# Designing a minibinder for an Ascomycota acyl carrier protein

The target is an acyl carrier protein from Ascomycota.

Target sequence: MLSRCASLFRGFRAAPAVRTSLRYYSVARPDAESRILKVVSSFDKVKNAGVQVTPNSTFSKDLGLDSLDSVEVVMAIEEEFSLQIPDNDADEIKSVSDAIKYISNAKDAK

Starting minibinder sequence: SPYHYLAPGASDAEIDRIASRVARDLIEIYREHGSREIVRRNLAEIAPYLSFQVRLRALRRFRAAV

The predicted pose of the binder on its target:
Amino acid sequence: MLSRCASLFRGFRAAPAVRTSLRYYSVARPDAESRILKVVSSFDKVKNAGVQVTPNSTFSKDLGLDSLDSVEVVMAIEEEFSLQIPDNDADEIKSVSDAIKYISNAKDAK
Amino acid sequence: SPYHYLAPGASDAEIDRIASRVARDLIEIYREHGSREIVRRNLAEIAPYLSFQVRLRALRRFRAAV
Repeated sequence: MLSRCASLFRGFRAAPAVRTSLRYYSVARPDAESRILKVVSSFDKVKNAGVQVTPNSTFSKDLGLDSLDSVEVVMAIEEEFSLQIPDNDADEIKSVSDAIKYISNAKDAK
Repeated sequence: SPYHYLAPGASDAEIDRIASRVARDLIEIYREHGSREIVRRNLAEIAPYLSFQVRLRALRRFRAAV
């Protein structure tokens, strides 16, 4: 019964629909989370304030970043993942979780 | 102000034009003072009058030029 029928194989030990594949896949969410936390925590204003960064941290309220800092954080994320975020999408990134969500769904993130 | 903030629905061309001017002014400040801190302080003073898109594009242009 372990013929080449993918549906039967799937019921036995099939990996879920997710499979590691080509470079069209977005960055895996745990990898995006880890790297974004490092980028944001390494930001000078955050380091100097001694603020702990979590996935739920908002840039303004929780990290004390101003409107110019939020632009700089987005640019640092762009550098980390080798992509350019469209202006309108970047404007919606107001927290670490927003950035994680964007990067984990971005097909050109590396 | 020469950086008059954009009305809703501003075109990409209008955003680029303003962002380019802001970036040129920031580059001049950097070349005069040699200080990113002075540049940042100058940008921060006008930032409330700029849209997010203008701020992002201007800072990208500045970073690429210096």

Every structure and every verdict on binding here comes from computation, not from laboratory measurement.

## Along the binder's helix 3

What does L59V, which shortens a hydrophobic side chain on the binder's helix 3, do to binding?

Predicted binding is improved. Valine rests against the target's V71 and M75 just as leucine does, while the binder's F52 picks up a contact with target S70. The smaller side chain may let the helix settle more comfortably, although the contacts alone do not establish why. This design becomes the current lead.

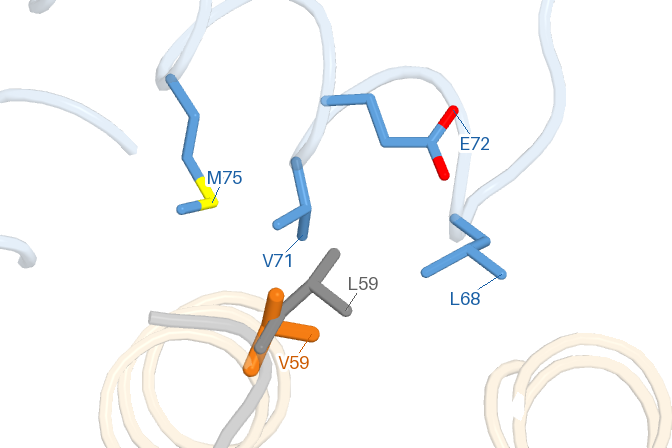
L59V beside target L68, V71, E72 and M75, with the old side chain in gray, the new one in orange and target residues in blue. Only one of the repeated predictions is pictured each time, with dashes for its possible hydrogen bonds; the text counts only contacts that most of the models share.

How does Q53R fare, adding a positive charge earlier in the same helix?

It is expected to enhance affinity. Glutamine only leans against the target's D87, whereas arginine forms a salt bridge with it and also reaches N88 and D91. A long, positive side chain plausibly suits this acidic patch. The current lead now carries L59V+Q53R.

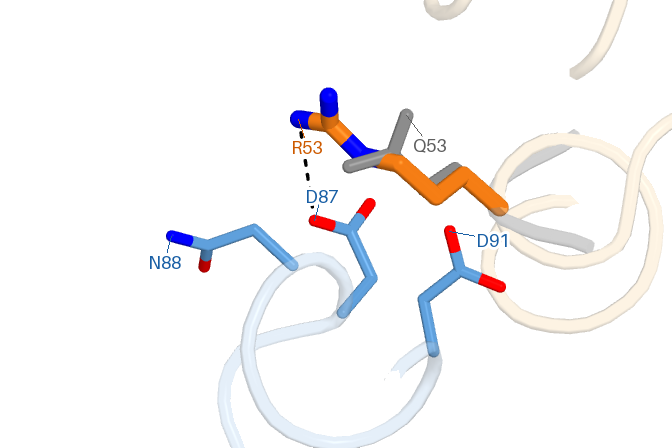
Q53R with target residues D87, N88 and D91.

## Where helices 2 and 3 face the target

What happens when A47Y puts an aromatic ring on the binder's helix 2?

Predicted binding is sharply reduced. Alanine just grazes the target's S67 and L68, and tyrosine makes no lasting contact at all. Elsewhere, binder L56 gains a contact with target V71, but binder F52 loses target V74, and binder R55 loses its hydrogen bond to the backbone of target S67. The bulky ring seems to shift how the binder sits, and the swap is dropped.

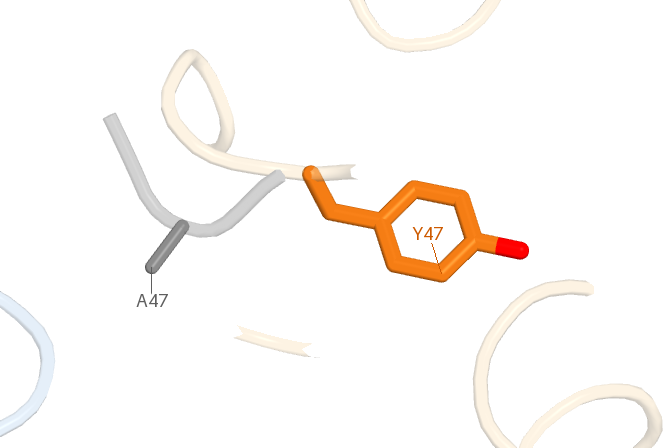
A47Y, with the old binder overlaid on the new pose and no target residue near enough to draw.

What comes of R53Y, which trades the helix 3 arginine for tyrosine?

This swap is expected to hurt badly. Arginine lies against the target's D87, N88 and D91 and pairs its charge with D87. With tyrosine, the binder cannot be placed reliably, so there are no new contacts to interpret. A rigid, uncharged ring is probably a poor match for this polar patch, and R53 stays.

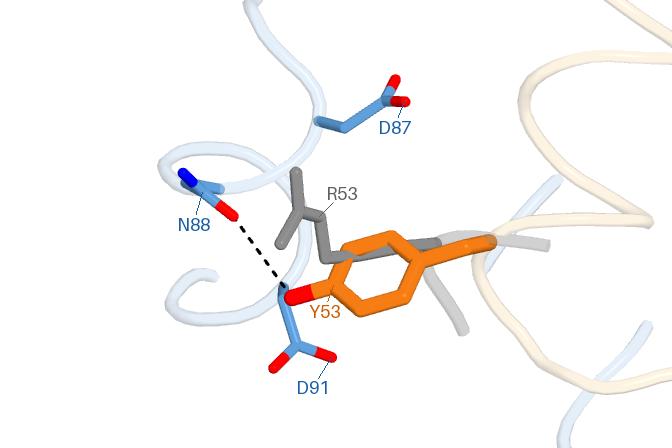
R53Y shown with the target's D87, N88 and D91.

And what about the same exchange farther along helix 3, R60Y?

Predicted affinity is greatly reduced. The binder's R60 makes a salt bridge with target E78, lies against Q84 and donates a hydrogen bond to the backbone of I85, linking a target helix to the loop that follows. The tyrosine variant yields no trustworthy arrangement of the complex, perhaps because it cannot reproduce those interactions. The current lead keeps R60.

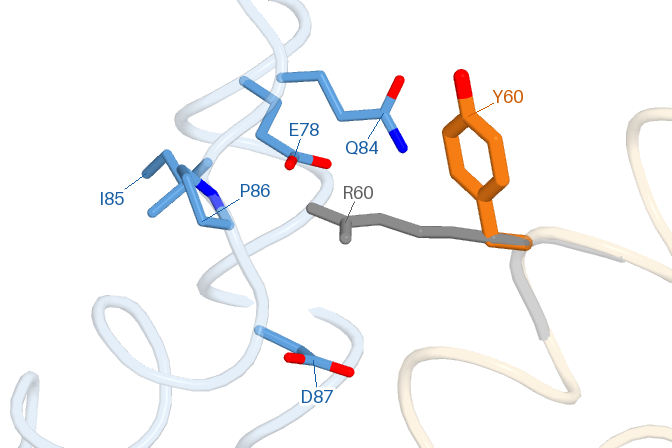
R60Y, overlaid on the earlier design's pose, with target E78, Q84, I85, P86 and D87.

What is the effect of trimming the binder's position 53 to a methyl group with R53A?

It is expected to reduce affinity. Alanine still touches the target's D87, but the salt bridge and the contacts with N88 and D91 disappear. Binder F52 also loses target V74 and binder R57 no longer rests against D87, though binder L56 gains target V71. Since arginine outperforms glutamine, tyrosine and alanine, its combination of reach and charge appears to matter, and it is retained.

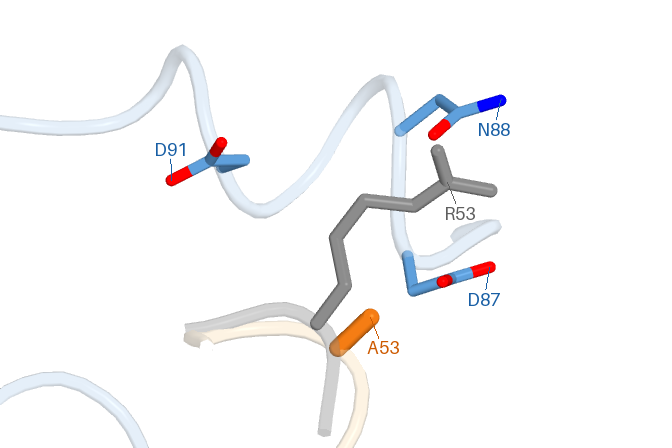
R53A alongside target D87, N88 and D91.

How does A47F, an aromatic ring without a hydroxyl, turn out on helix 2?

Predicted binding is reduced, though less severely than with tyrosine. Phenylalanine sits firmly against the target's S67 and L68, which alanine only brushes, so the added contact does not explain the loss. Both rings may be too large for this spot to accommodate without strain. A47 remains in the current lead.

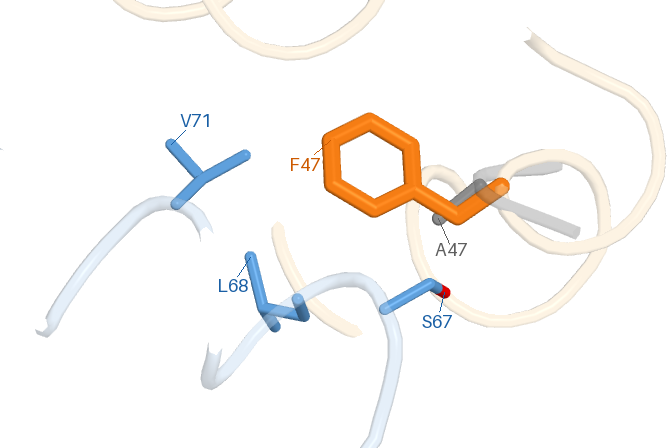
A47F near target residues S67, L68 and V71.

What does a short, branched side chain do on helix 3 in R60V?

It is expected to hurt a great deal. Arginine engages the target's E78, Q84 and I85, while the valine variant has no dependable modelled position on the target. Valine has neither a charge nor a side-chain hydrogen bond donor, which likely leaves it unable to do arginine's job. The swap is set aside.

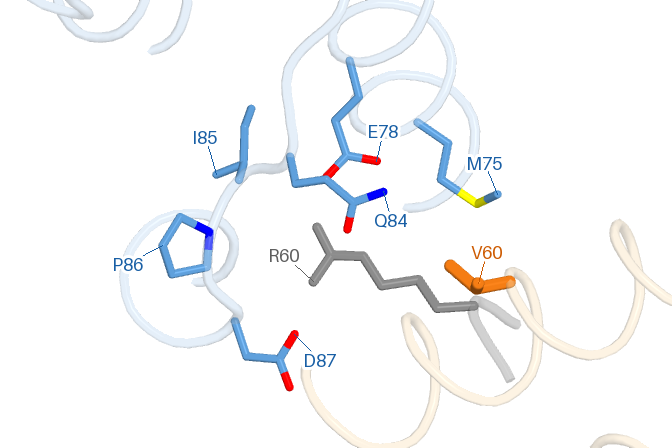
R60V with target M75, E78, Q84, I85, P86 and D87.

Does L56I, moving the branch point of a side chain in the middle of helix 3, make a difference?

Predicted binding is essentially unchanged. In the current lead, leucine contacts the target's M75 and D87; isoleucine keeps both and adds V71 and V74. This largely hydrophobic surface seems to accept either isomer, and touching more residues brings no evident benefit. L56 is kept.

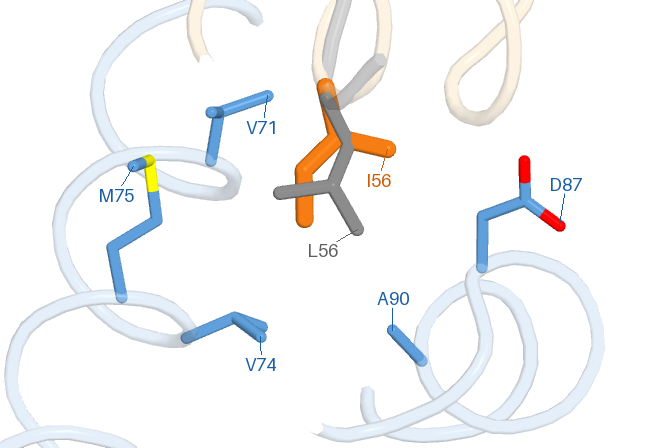
L56I among target residues V71, V74, M75, D87 and A90.

What follows from L43Y, which enlarges a side chain on helix 2?

The swap is expected to hurt. Leucine and tyrosine both lie against the target's L68, so the contacts give no direct explanation. A compact, nonpolar side chain may simply fit that leucine better than a larger one with a polar tip. The current lead holds on to L43.

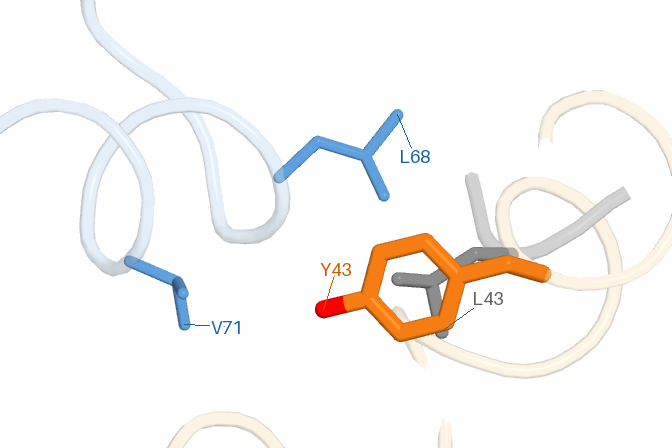
L43Y next to the target's L68 and V71.

How does the binder respond to R55M, which takes a charge off helix 3?

This swap is expected to help. Arginine touches the target's S67 and makes hydrogen bonds to its backbone and to S70. Methionine gives up those bonds but nestles against S67, L68 and V71, and binder L56 also gains a contact with V71. A flexible, nonpolar chain probably suits the hydrophobic L68 and V71 well enough to outweigh the lost bonds. The current lead becomes L59V+Q53R+R55M.

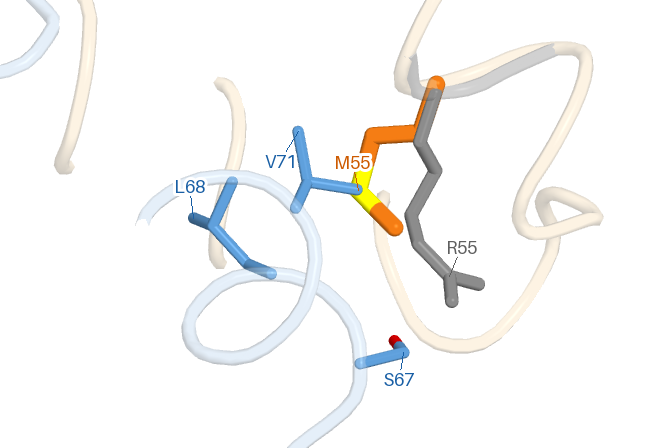
R55M, with the old binder overlaid on the new pose, beside target S67, L68 and V71.

## Positions on helices 1 and 2

What does reversing a charge near the start of helix 2 with E37R achieve?

Predicted affinity stays about the same. Neither glutamate nor arginine makes a persistent contact with the target from here. The target's binding face is acidic, but added positive charge apparently does little without a partner in reach. The swap is not carried forward.

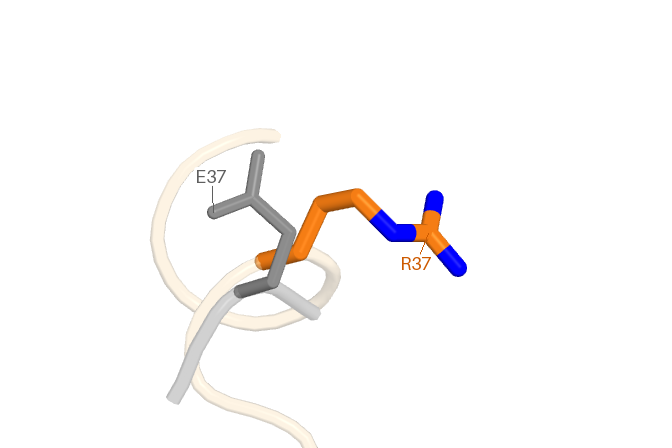
E37R, with no target residue close enough to be drawn.

How does I18A, removing hydrophobic bulk from the binder's helix 1, affect the complex?

It is expected to make little difference to binding. Both isoleucine and alanine stay clear of the target, which fits that result, though it does not tell us whether the binder's own stability changes. The current lead retains I18.

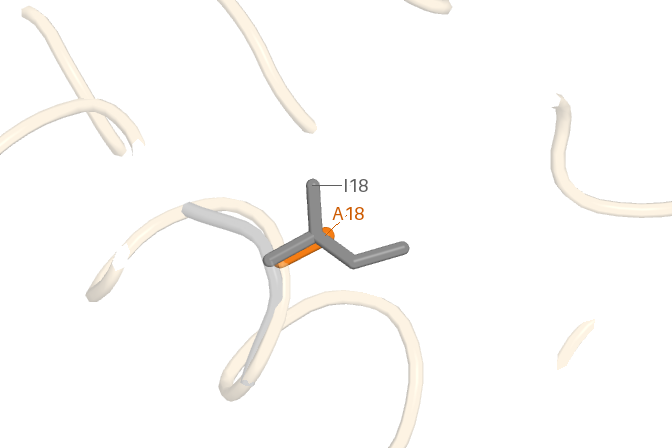
I18A, with no target residue within drawing range.

## Position 60 on helix 3

What does R60Y do now that the current lead includes M55?

Once again, predicted binding is strongly reduced. This time the complex can be modelled, with tyrosine resting against the target's E78 and forming a hydrogen bond to it. The salt bridge, the Q84 contact and the bond to the I85 backbone are all gone, and binder R57 no longer lies against target D87. A neutral hydrogen bond seems a poor substitute for arginine's network, so R60 stays.

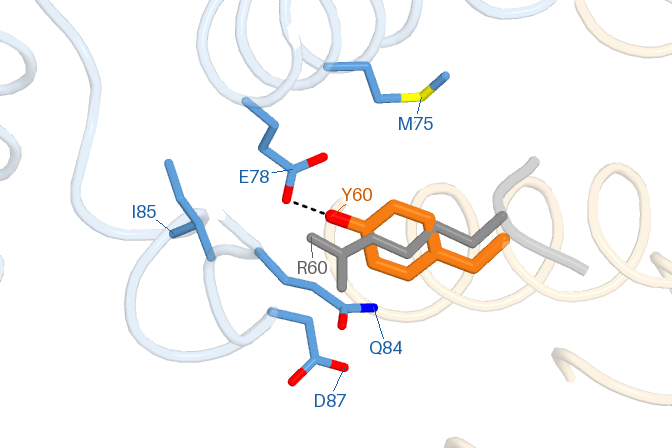
R60Y with the target's M75, E78, Q84, I85 and D87.

How does R60L fare, with a side chain longer than valine and more flexible than tyrosine?

It is expected to reduce affinity drastically. No credible placement of the binder emerges, and leucine has no polar group to offer arginine's partners, target E78 and the I85 backbone. The large losses with tyrosine, valine and leucine together suggest that this site needs a long, positive hydrogen bond donor. The current lead is unaltered.

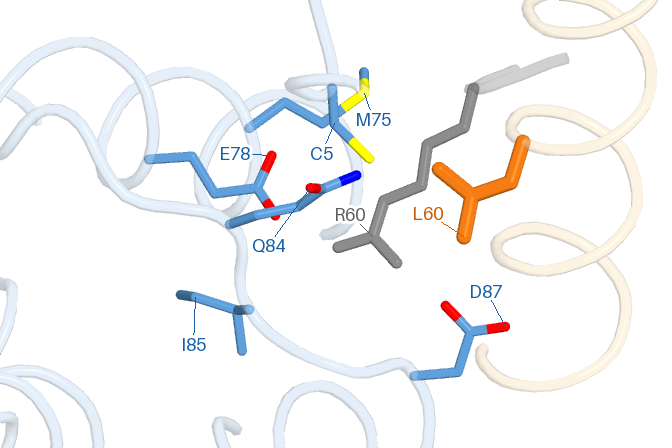
R60L shown with target C5, M75, E78, Q84, I85 and D87.

## Along helix 2

What is the result of R36E, turning a positive charge negative on helix 2?

Predicted binding is more or less unchanged. Neither residue keeps up a contact with the target. As at neighbouring position 37, charge seems to count for little this far from the binding face, and R36 is left in place.

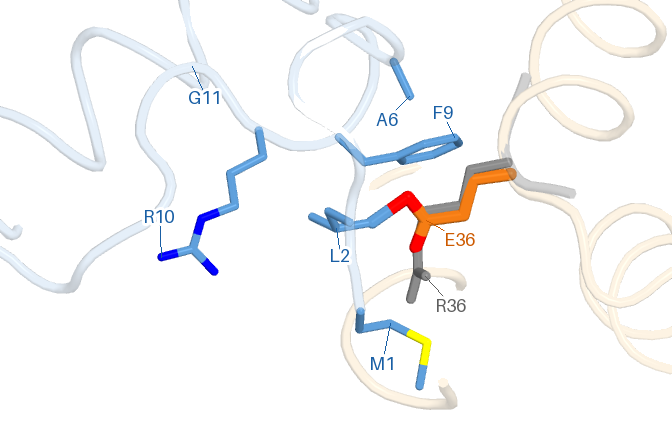
R36E with target residues M1, L2, A6, F9, R10 and G11.

What happens when A44G removes a methyl group from helix 2?

It is expected neither to help nor to hurt appreciably. Alanine and glycine each only skim the target's L68, so the methyl probably contributes little to the interface. The current lead keeps A44.

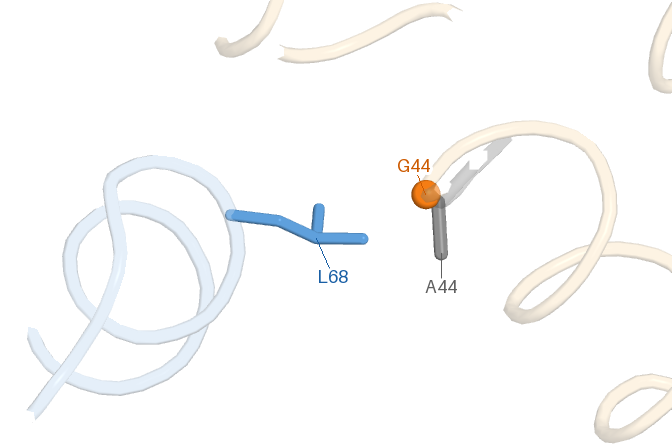
A44G beside the target's L68.

How does L43R turn out, placing a positive charge on helix 2?

Predicted affinity is reduced by a wide margin. Arginine keeps leucine's contact with target L68 and adds a salt bridge with E72, but binder R40 loses its contact with L68 and binder M55 loses target S67. The new charge pair apparently cannot make up for the disturbed packing. Like tyrosine, arginine may be too large and polar here, and L43 is retained.

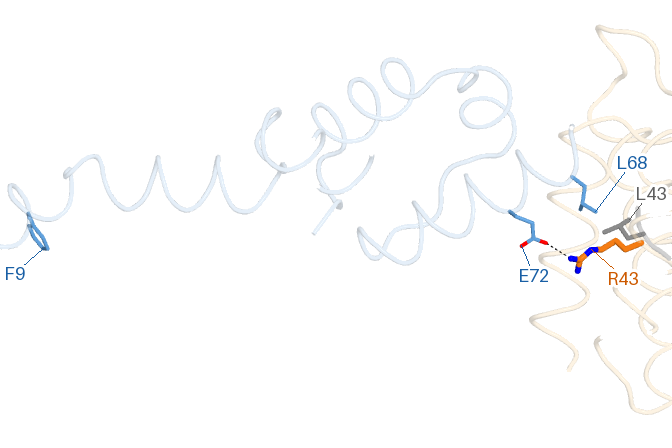
L43R with target residues F9, L68 and E72.

## The interface as a whole

The best design overall is L59V+Q53R+R55M. Its predicted binding is far better than that of the starting design, and its interface is modelled with confidence.

Final sequence: SPYHYLAPGASDAEIDRIASRVARDLIEIYREHGSREIVRRNLAEIAPYLSFRVMLRAVRRFRAAV

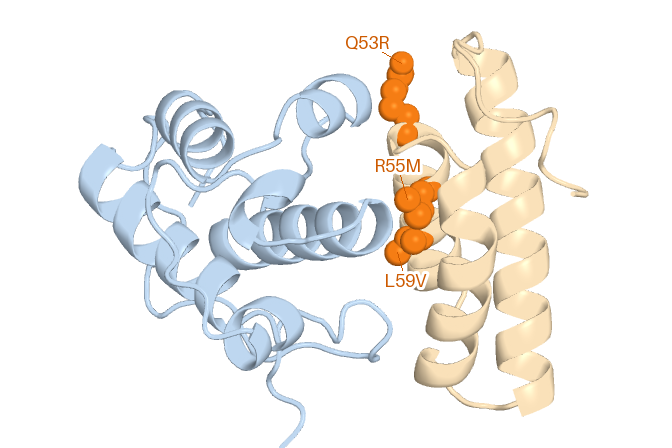
The whole final complex, with the target in pale blue, the binder in pale orange and the side chains that differ from the start as orange spheres.

The predictions favor a binder that covers the target's hydrophobic L68, V71 and M75 with nonpolar side chains of moderate size. That means leucine at binder position 43, methionine at 55, leucine or isoleucine at 56 and valine at 59. Binder F52, which no trial varies, extends the covered surface across target S70, V71, A90 and D91.

Around that core, the predictions favor arginines that reach the target's acidic residues. Binder R60 is especially sensitive to replacement, engaging target E78, Q84 and the I85 backbone, while binder R53 pairs with target D87 and touches N88 and D91. The model also shows salt bridges from binder R40 to target D69 and E72, from R57 to D87 and from R63 to E79, although no swap tests them.

The changes to avoid, by these predictions, are uncharged replacements for R53 or R60, aromatic rings at position 47, and large polar or charged side chains at 43. The swaps tried at binder positions 18, 36, 37 and 44 have little predicted effect. An extra contact or salt bridge appears to be worthwhile only when the surrounding fit survives it.